Reading a nanobody interface on beta-1,4-mannanase

A histidine near the end of a helix is the most distinctive residue of this site on beta-1,4-mannanase. Its ring offers both hydrogen bonds and a flat packing surface, in a patch otherwise rich in glutamine, serine and alanine.

The target sequence: GPLGSSACPSGATCGSYTVGGLGSRKQQVRNAGGSSLDLAVAMLETERMDTAYPYGDNKSGDAANFGIFKQNWLMLRSACAQFGGQGAGQYDNGAALNSSLGQDVSCLHQSQSHYGLDAWFAGHRNGASGLSSPNTADIAAYKAAVYWIKAQLDADSANLGNDTRFWVQVPAI

The starting nanobody: EVQLVESGGGLVQAGESLRLSCAASGSTSNILIMGWYRQPPGKQREGVAAIGADDSPSYAESVKGRFAISKANAKNTVYLQMNSLRPEDTAVYYCKVGTLRTAYWGQGTQVTVSS

Predicted complex (target, then binder):
């Protein structure tokens, strides 16, 4: 928003710092079809927009996360055509997103289309419980953090290609 | 609103090919993703293929190497080239297109593959 380029989201701390190589990675994500919204999600979820975090984000089944956006398996198998019809126990198949940015971005867009963006944020943040109860303070804070980062990227086109990482401290759940 | 018109289904012999088309019209400037799903007789609808804004295709494992998804950007049309068809590919095939807000589904087109 108009106040978001310098002011943090309400009740949160935020800032920026330099991450070597991040500009090149931002460009790779954009070349795969990623928007400034998509960059903001990836930037909030990981420092380097990579999948160096522990396999599945130390989760299994429907809770397992894959790709640079940390997409959970429940939503992937529900919304992404290449995984459509698979069960919770087949979550290892989501690891395909760890090695293909194109598939990763494609599944993200399919998921957002499938759920609608607001429900997508709820499920992305809190899984099945977020999809059932989408209007919690935690989901609102997560969404505000993503939009704050998006606002930084949109306010100055240099941020789409430089090594600057924007962060927001979102309370852990 | 987006309207979808599917075509190209029919009855074919195993080993033959078909090409499905889905033309999108209406408010198409916000379409981010286009794809195909199918519902085999007596089974749940399953994903087949999708193609994103960057033309990156993805496929269900059961069709990889035999099916190819493509789109004509100027015509808002997505295609599914189905080669080496098998009886288990028999299904109603549905086009799906999506924006950030919602997805739209076609009415479906029947593909029947006889041995």
């Amino acid at each position: 928003g108009p106040l978001g380029s310098s002011a943090c989201p309400s009740g949160a701390t935020c800032g920026s710092y330099t991450v070597g190589g991040l500009g090149s990675r931002k460009q790779q994500v954009r070349n795969a079809g990623g928007s400034s919204l998509d960059l903001a999600v990836a930037m909030l979820e990981t420092e380097r927009m990579d999948t160096a975090y522990p396999y599945g984000d130390n989760k299994s089944g429907d809770a397992a996360n894959f790709g640079i956006f940390k997409q959970n398996w429940l939503m992937l198998r529900s919304a992404c055509a290449q995984f459509g019809g698979q069960g919770a126990g087949q979550y290892d198949n989501g690891a395909a997103l760890n090695s293909s940015l194109g598939q990763d971005v494609s599944c993200l867009h399919q998921s957002q289309s499938h759920y609608g963006l607001d429900a997508w944020f709820a499920g992305h943040r809190n899984g099945a419980s977020g999809l059932s109860s989408p209007n919690t303070a935690d989901i609102a804070a997560y969404k505000a953090a993503v939009y704050w980062i998006k606002a930084q990227l949109d306010a100055d086109s240099a941020n789409l290609g430089n090594d600057t990482r924007f962060w927001v401290q979102v309370p852990a759940i | 609103e987006v309207q979808l018109v599917e075509s190209g289904g029919g009855l074919v012999q195993a080993g033959e090919s078909l090409r499905l088309s889905c033309a999108a019209s209406g408010s198409t400037s916000n379409i981010l993703i286009m794809g195909w799903y199918r519902q085999p007789p007596g089974k749940q609808r399953e994903g087949v293929a999708a193609i994103g804004a960057d033309d990156s295709p993805s496929y269900a494992e059961s069709v990889k190497g035999r099916f190819a998804i493509s789109k004509a950007n100027a015509k808002n049309t997505v295609y599914l080239q189905m080669n080496s068809l098998r009886p288990e590919d028999t299904a109603v095939y549905y086009c799906k297109v999506g924006t950030l807000r919602t997805a739209y589904w076609g009415q479906g087109t029947q593909v029947t593959v006889s041995s």

Every structure and binding outcome here comes from a prediction model, with nothing measured at the bench. Numbering is sequential along each chain, not by an antibody scheme. Each round mutates the incumbent, meaning the best nanobody so far.

That histidine is the target's H114, and it starts out hydrogen bonded to the nanobody's K96. In CDR3, the backbones of T99 and A103 bond to target S113, while L100 pairs backbone to backbone with target L117. The nanobody's I33 and A50 rest on target Q110, and its framework Y37 bonds to the backbone of target A79.

The first round tries G52L in CDR2, and the predicted result is a large loss of binding against the incumbent. G52 has no steady contact with the target, and with leucine there the model cannot settle on a pose. A bulky side chain may not fit these particular surroundings. The starting design stays.

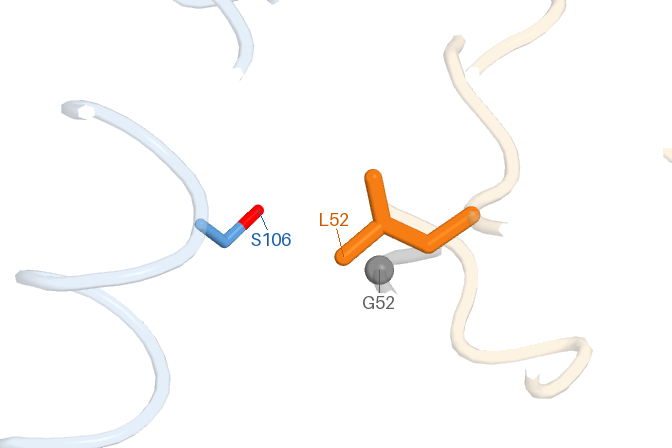
G52L near target S106, with the old side chain in gray, the new one in orange and target residues in blue. Here and below, any dashes link polar atoms that lie close in one sampled model; the discussion ignores those that don't recur across predictions.

With D54E, the model estimates that binding drops sharply. This CDR2 aspartate lies against target A32, whereas the glutamate variant has no reliable placement. The charge is unchanged, so the extra length is the likelier problem.

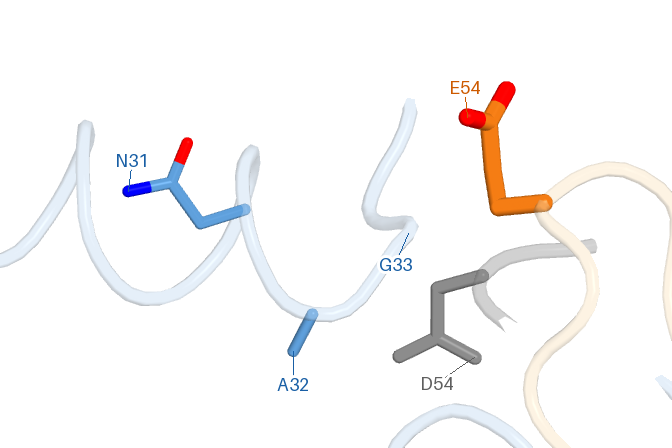
D54E beside target N31, A32 and G33.

For S58N, Y59L and T102N together, the expected outcome is weaker engagement. In the incumbent, S58 sits against target Q82, Y59 grazes the same glutamine, and T102 brushes target S113. The variant yields no dependable complex. Asparagine may crowd the serine's contact, but the three mutations cannot be separated.

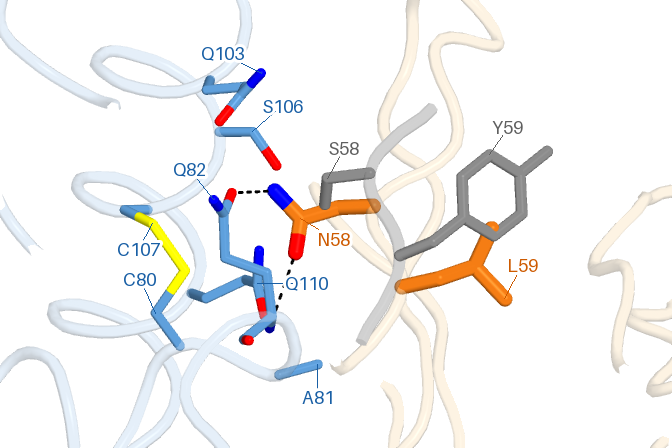
S58N and Y59L, with target residues including A81, Q82 and Q110.

Next come I33V, Y59K and T99I, and computed binding falls below the incumbent's. These trim the CDR1 side chain on target Q110, put a charge near target Q82, and replace a threonine whose backbone bonds to target S113. No clear pose emerges. Isoleucine keeps the backbone groups needed for that bond, so the old contacts point to no single culprit.

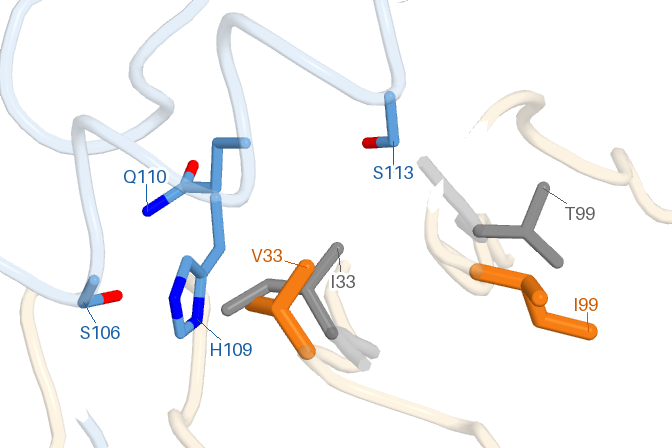
I33V and T99I near target S106, H109, Q110 and S113.

The model estimates that S56A greatly diminishes binding. This CDR2 serine has no persistent target contact, yet the alanine variant cannot be placed with confidence. The contacts do not explain this, though the hydroxyl might help shape the loop.

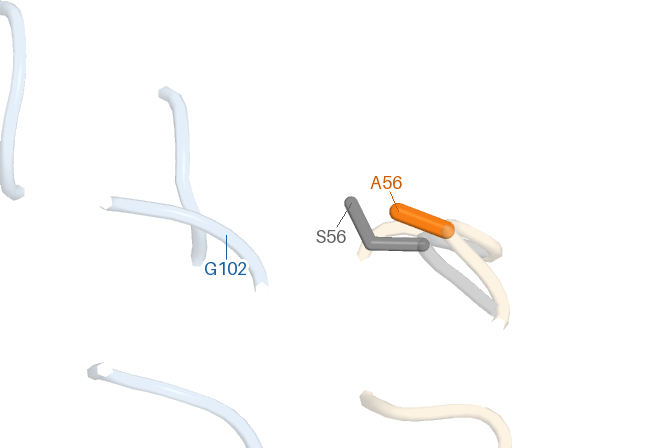
S56A near target G102, with the variant laid onto the earlier design's pose.

The predicted outcome of Y59R with R101K is a large loss. Both original residues are peripheral, with Y59 skimming target Q82 and R101 skimming target G116 and L117, and the variant's pose is uncertain. R101K preserves charge while Y59R trades an aromatic ring for a cation, but neither is tested alone.

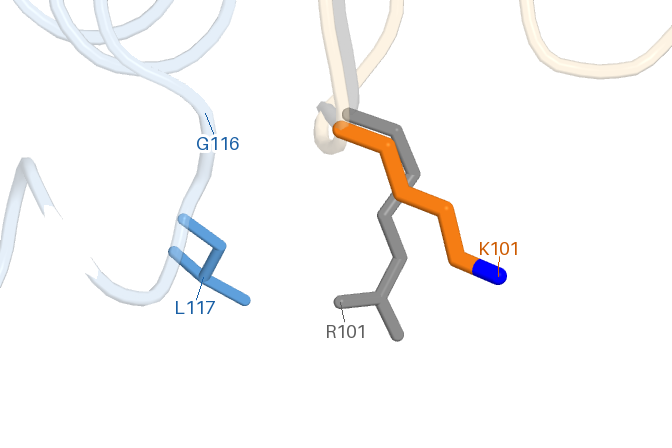
R101K beside target G116 and L117.

Pairing A50N with D54H gives modelled binding far below the incumbent's. The small A50 side chain lies against target Q110 and D54 against target A32, and the model finds no convincing arrangement for their replacements. Both are larger, so crowding is plausible at either position.

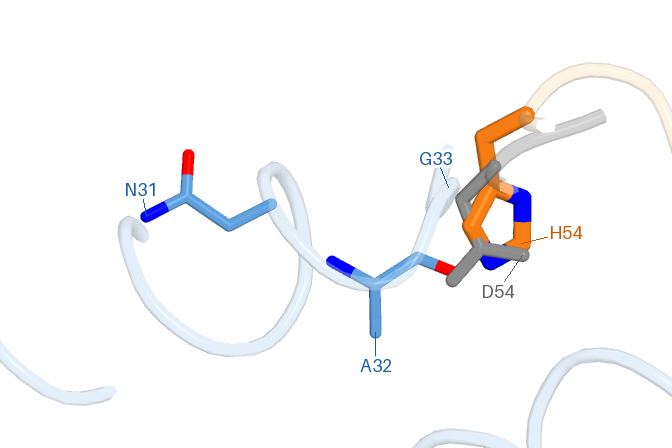
D54H beside target N31, A32 and G33.

By the model's estimate, S29F, T99R and T102S together weaken binding substantially. S29 in CDR1 has no regular target contact, T99 bonds to target S113 through its backbone, and T102 only grazes that serine. With the pose unresolved, blame cannot be assigned, although both groups that replace T99 have lost.

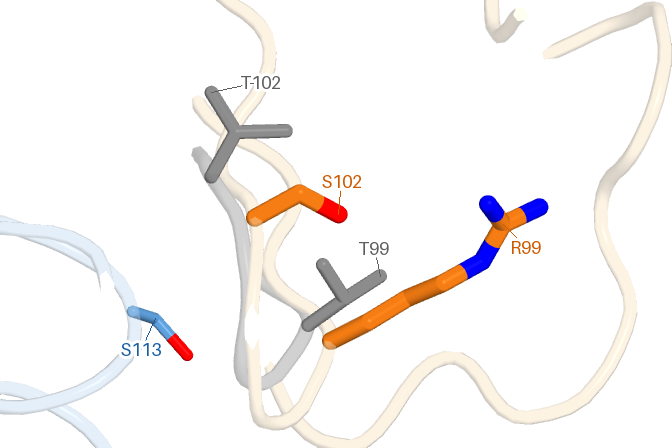
T99R and T102S near target S113.

For S58I, K96V and G98F, the expected effect on engagement is a steep decline. Valine cannot supply the side-chain hydrogen bond from K96 to target H114. Isoleucine enlarges the residue on target Q82, and phenylalanine puts a ring where G98 just reaches target S113. Any of these could account for the lack of a trustworthy pose.

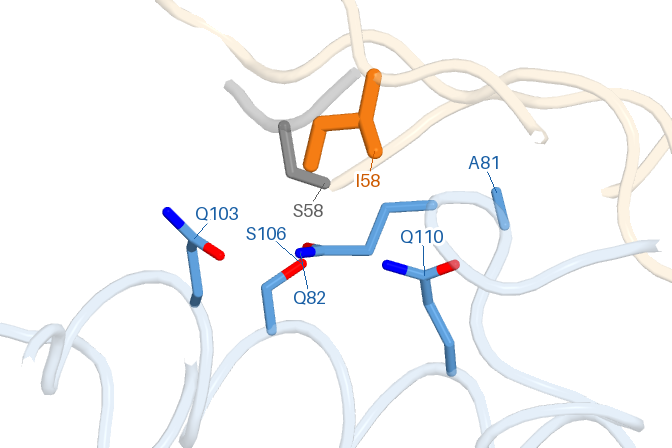
S58I, with target residues including A81, Q82 and Q110.

A50L is examined alone, and predicted binding is much worse than the incumbent's. Alanine fits against target Q110, while leucine leaves the complex undefined. Since polar asparagine also appeared here in a losing variant, size looks like the common problem. The starting design is still the incumbent.

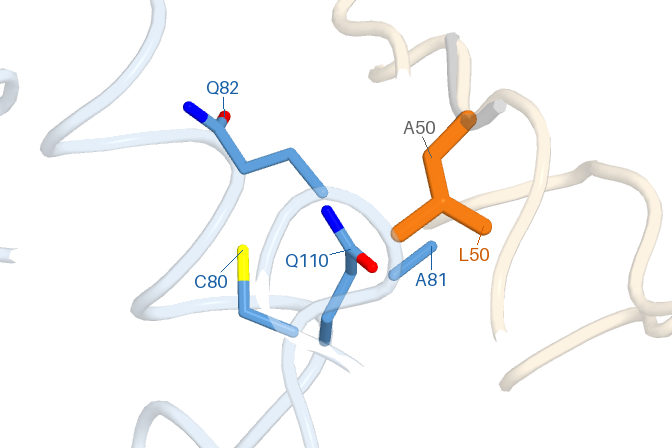
A50L near target C80, A81, Q82 and Q110, with the variant laid onto the earlier design's pose.

The model estimates that L32I with I33V boosts binding. L32 has no steady target contact, but I32 packs against target H109. V33 keeps the old contact with target Q110 and also reaches H109. These beta-branched side chains may seat CDR1 more snugly on the helix. I33V earlier lost in different company, so the credit belongs to the pair, and both mutations are carried forward.

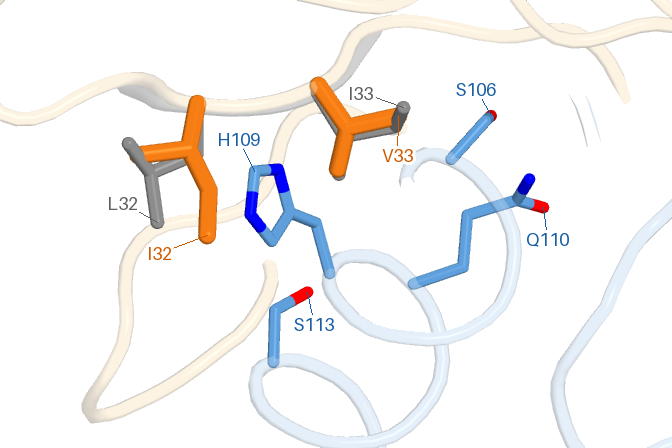
L32I and I33V near target S106, H109, Q110 and S113.

The computed outcome of T102K is an improvement in engagement. Threonine and lysine both make only glancing contact with target S113, so the contacts offer no explanation. A flexible, charged side chain may simply suit the edge of the interface. K102 joins the incumbent.

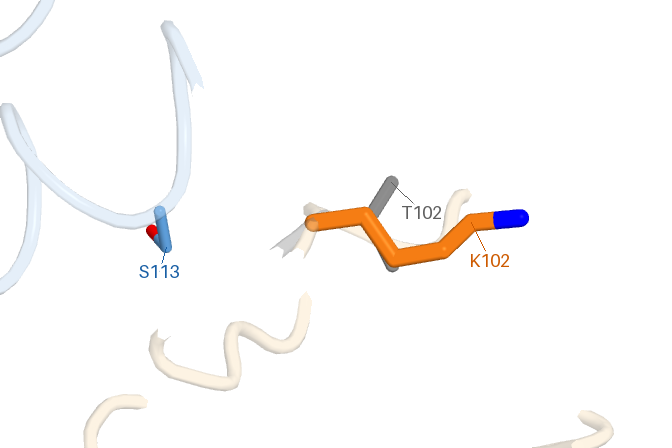
T102K beside target S113.

Combining V33I, G52L and K102S gives a large predicted loss against that incumbent. The mutations enlarge the valine lying on target H109 and Q110, add bulk where G52 now brushes target S106, and remove the lysine near target S113. No stable placement is found. Two recently adopted residues go at once, so this says little about L52 itself, and the incumbent stays.

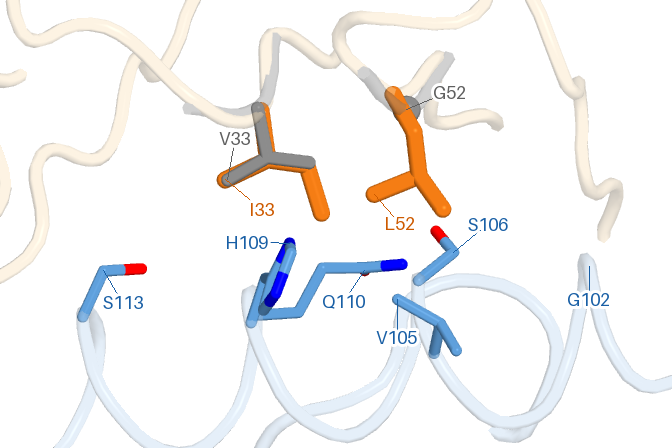
V33I and G52L near target S106, H109, Q110 and S113, with the variant laid onto the earlier design's pose.

The model estimates that G98I severely reduces binding. The CDR3 glycine sits just within reach of target S113, and the isoleucine variant has no credible pose. As with the earlier group containing G98F, there may be too little room, or the loop may need glycine's backbone freedom.

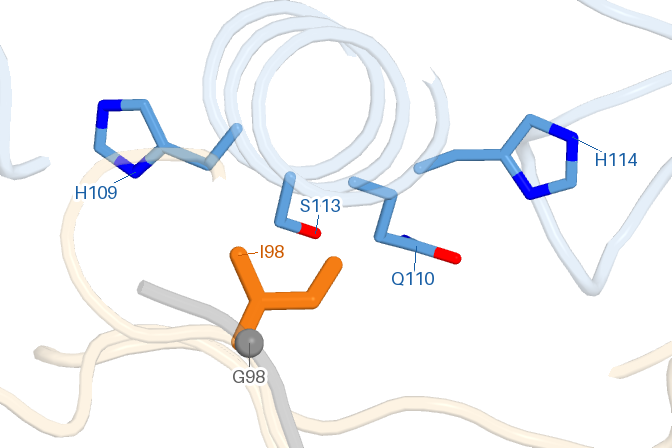
G98I near target H109, Q110, S113 and H114, with the variant laid onto the earlier design's pose.

For G52L, L100Y and R101E, the predicted outcome is a large improvement. Where glycine only grazed target S106, L52 packs against both S106 and Q110. Y100 keeps leucine's contact with target Q112 and its backbone bond to target L117, and now packs against L117 too, as suits a broad ring beside a hydrophobic residue. E101 reverses a charge but, like arginine, hardly meets target G116.

The rest of the interface shifts as well. The nanobody's Y37 gains hydrogen bonds to target H114 and the backbone of target S78, and V33 reaches target S113. Lost are the contacts of I32 with target H109, Y37 with target A81 and D54 with target A32. Both losing variants with L52 carried I33, so the smaller V33 may make room for it, though the CDR3 mutations could equally be what lets it fit. All three mutations are kept, with none individually credited.

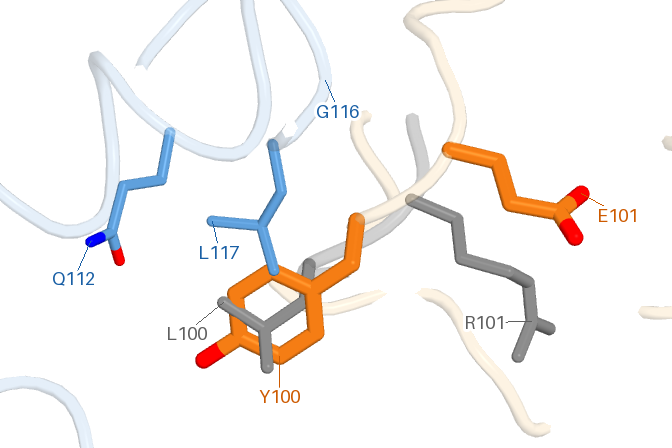
L100Y and R101E beside target Q112, G116 and L117.

That variant is the best overall. It carries L32I, I33V, G52L, L100Y, R101E and T102K, and its predicted binding is far better than the starting design's.

Its sequence: EVQLVESGGGLVQAGESLRLSCAASGSTSNIIVMGWYRQPPGKQREGVAAILADDSPSYAESVKGRFAISKANAKNTVYLQMNSLRPEDTAVYYCKVGTYEKAYWGQGTQVTVSS

In its confidently modelled complex, the nanobody's I32 rests on target S113, and Y37, A103 and W105 gather around target H114. Nearby, S58 bonds to the backbone of target Q82, A60 pairs backbones with target A81, and E46 lies against target G85.

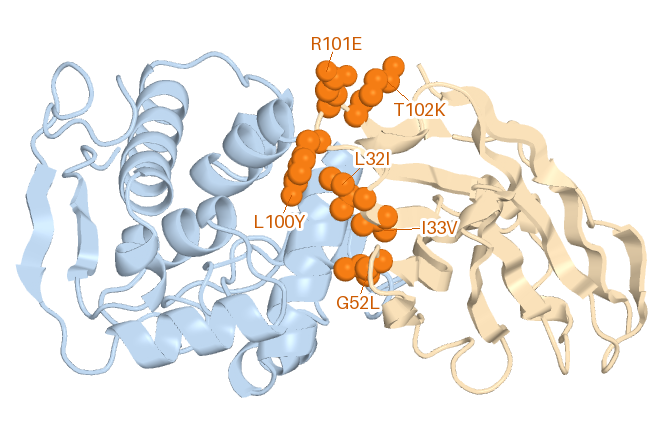
The whole final complex, with the target in pale blue, the nanobody in pale orange and the side chains that differ from the start as orange spheres.

What the predictions favor for this target is closely fitted nonpolar cover over the helix bearing S106, Q110 and S113. On the nanobody, that means isoleucine at 32, valine at 33, alanine at 50 and, in the company of the other retained mutations, leucine at 52. Target H114 is met by framework aromatics, with Y37 supplying a hydrogen bond. Target Q112 and L117 suit a large hydrophobic or aromatic residue at nanobody position 100 that preserves the backbone pairing. Small S58 and A60 meet the target's A81 and Q82 loop, while the CDR3 rim accommodates E101 and favors K102 over threonine.

The predictions argue against bulk at nanobody positions 50 and 98, against lengthening D54, and against replacing S56 with alanine. Mutations at 58, 59, 96 and 99 lose only in groups, so they call for milder caution. Leucine at 52 is favored only in context, and is best not introduced into the starting design alone.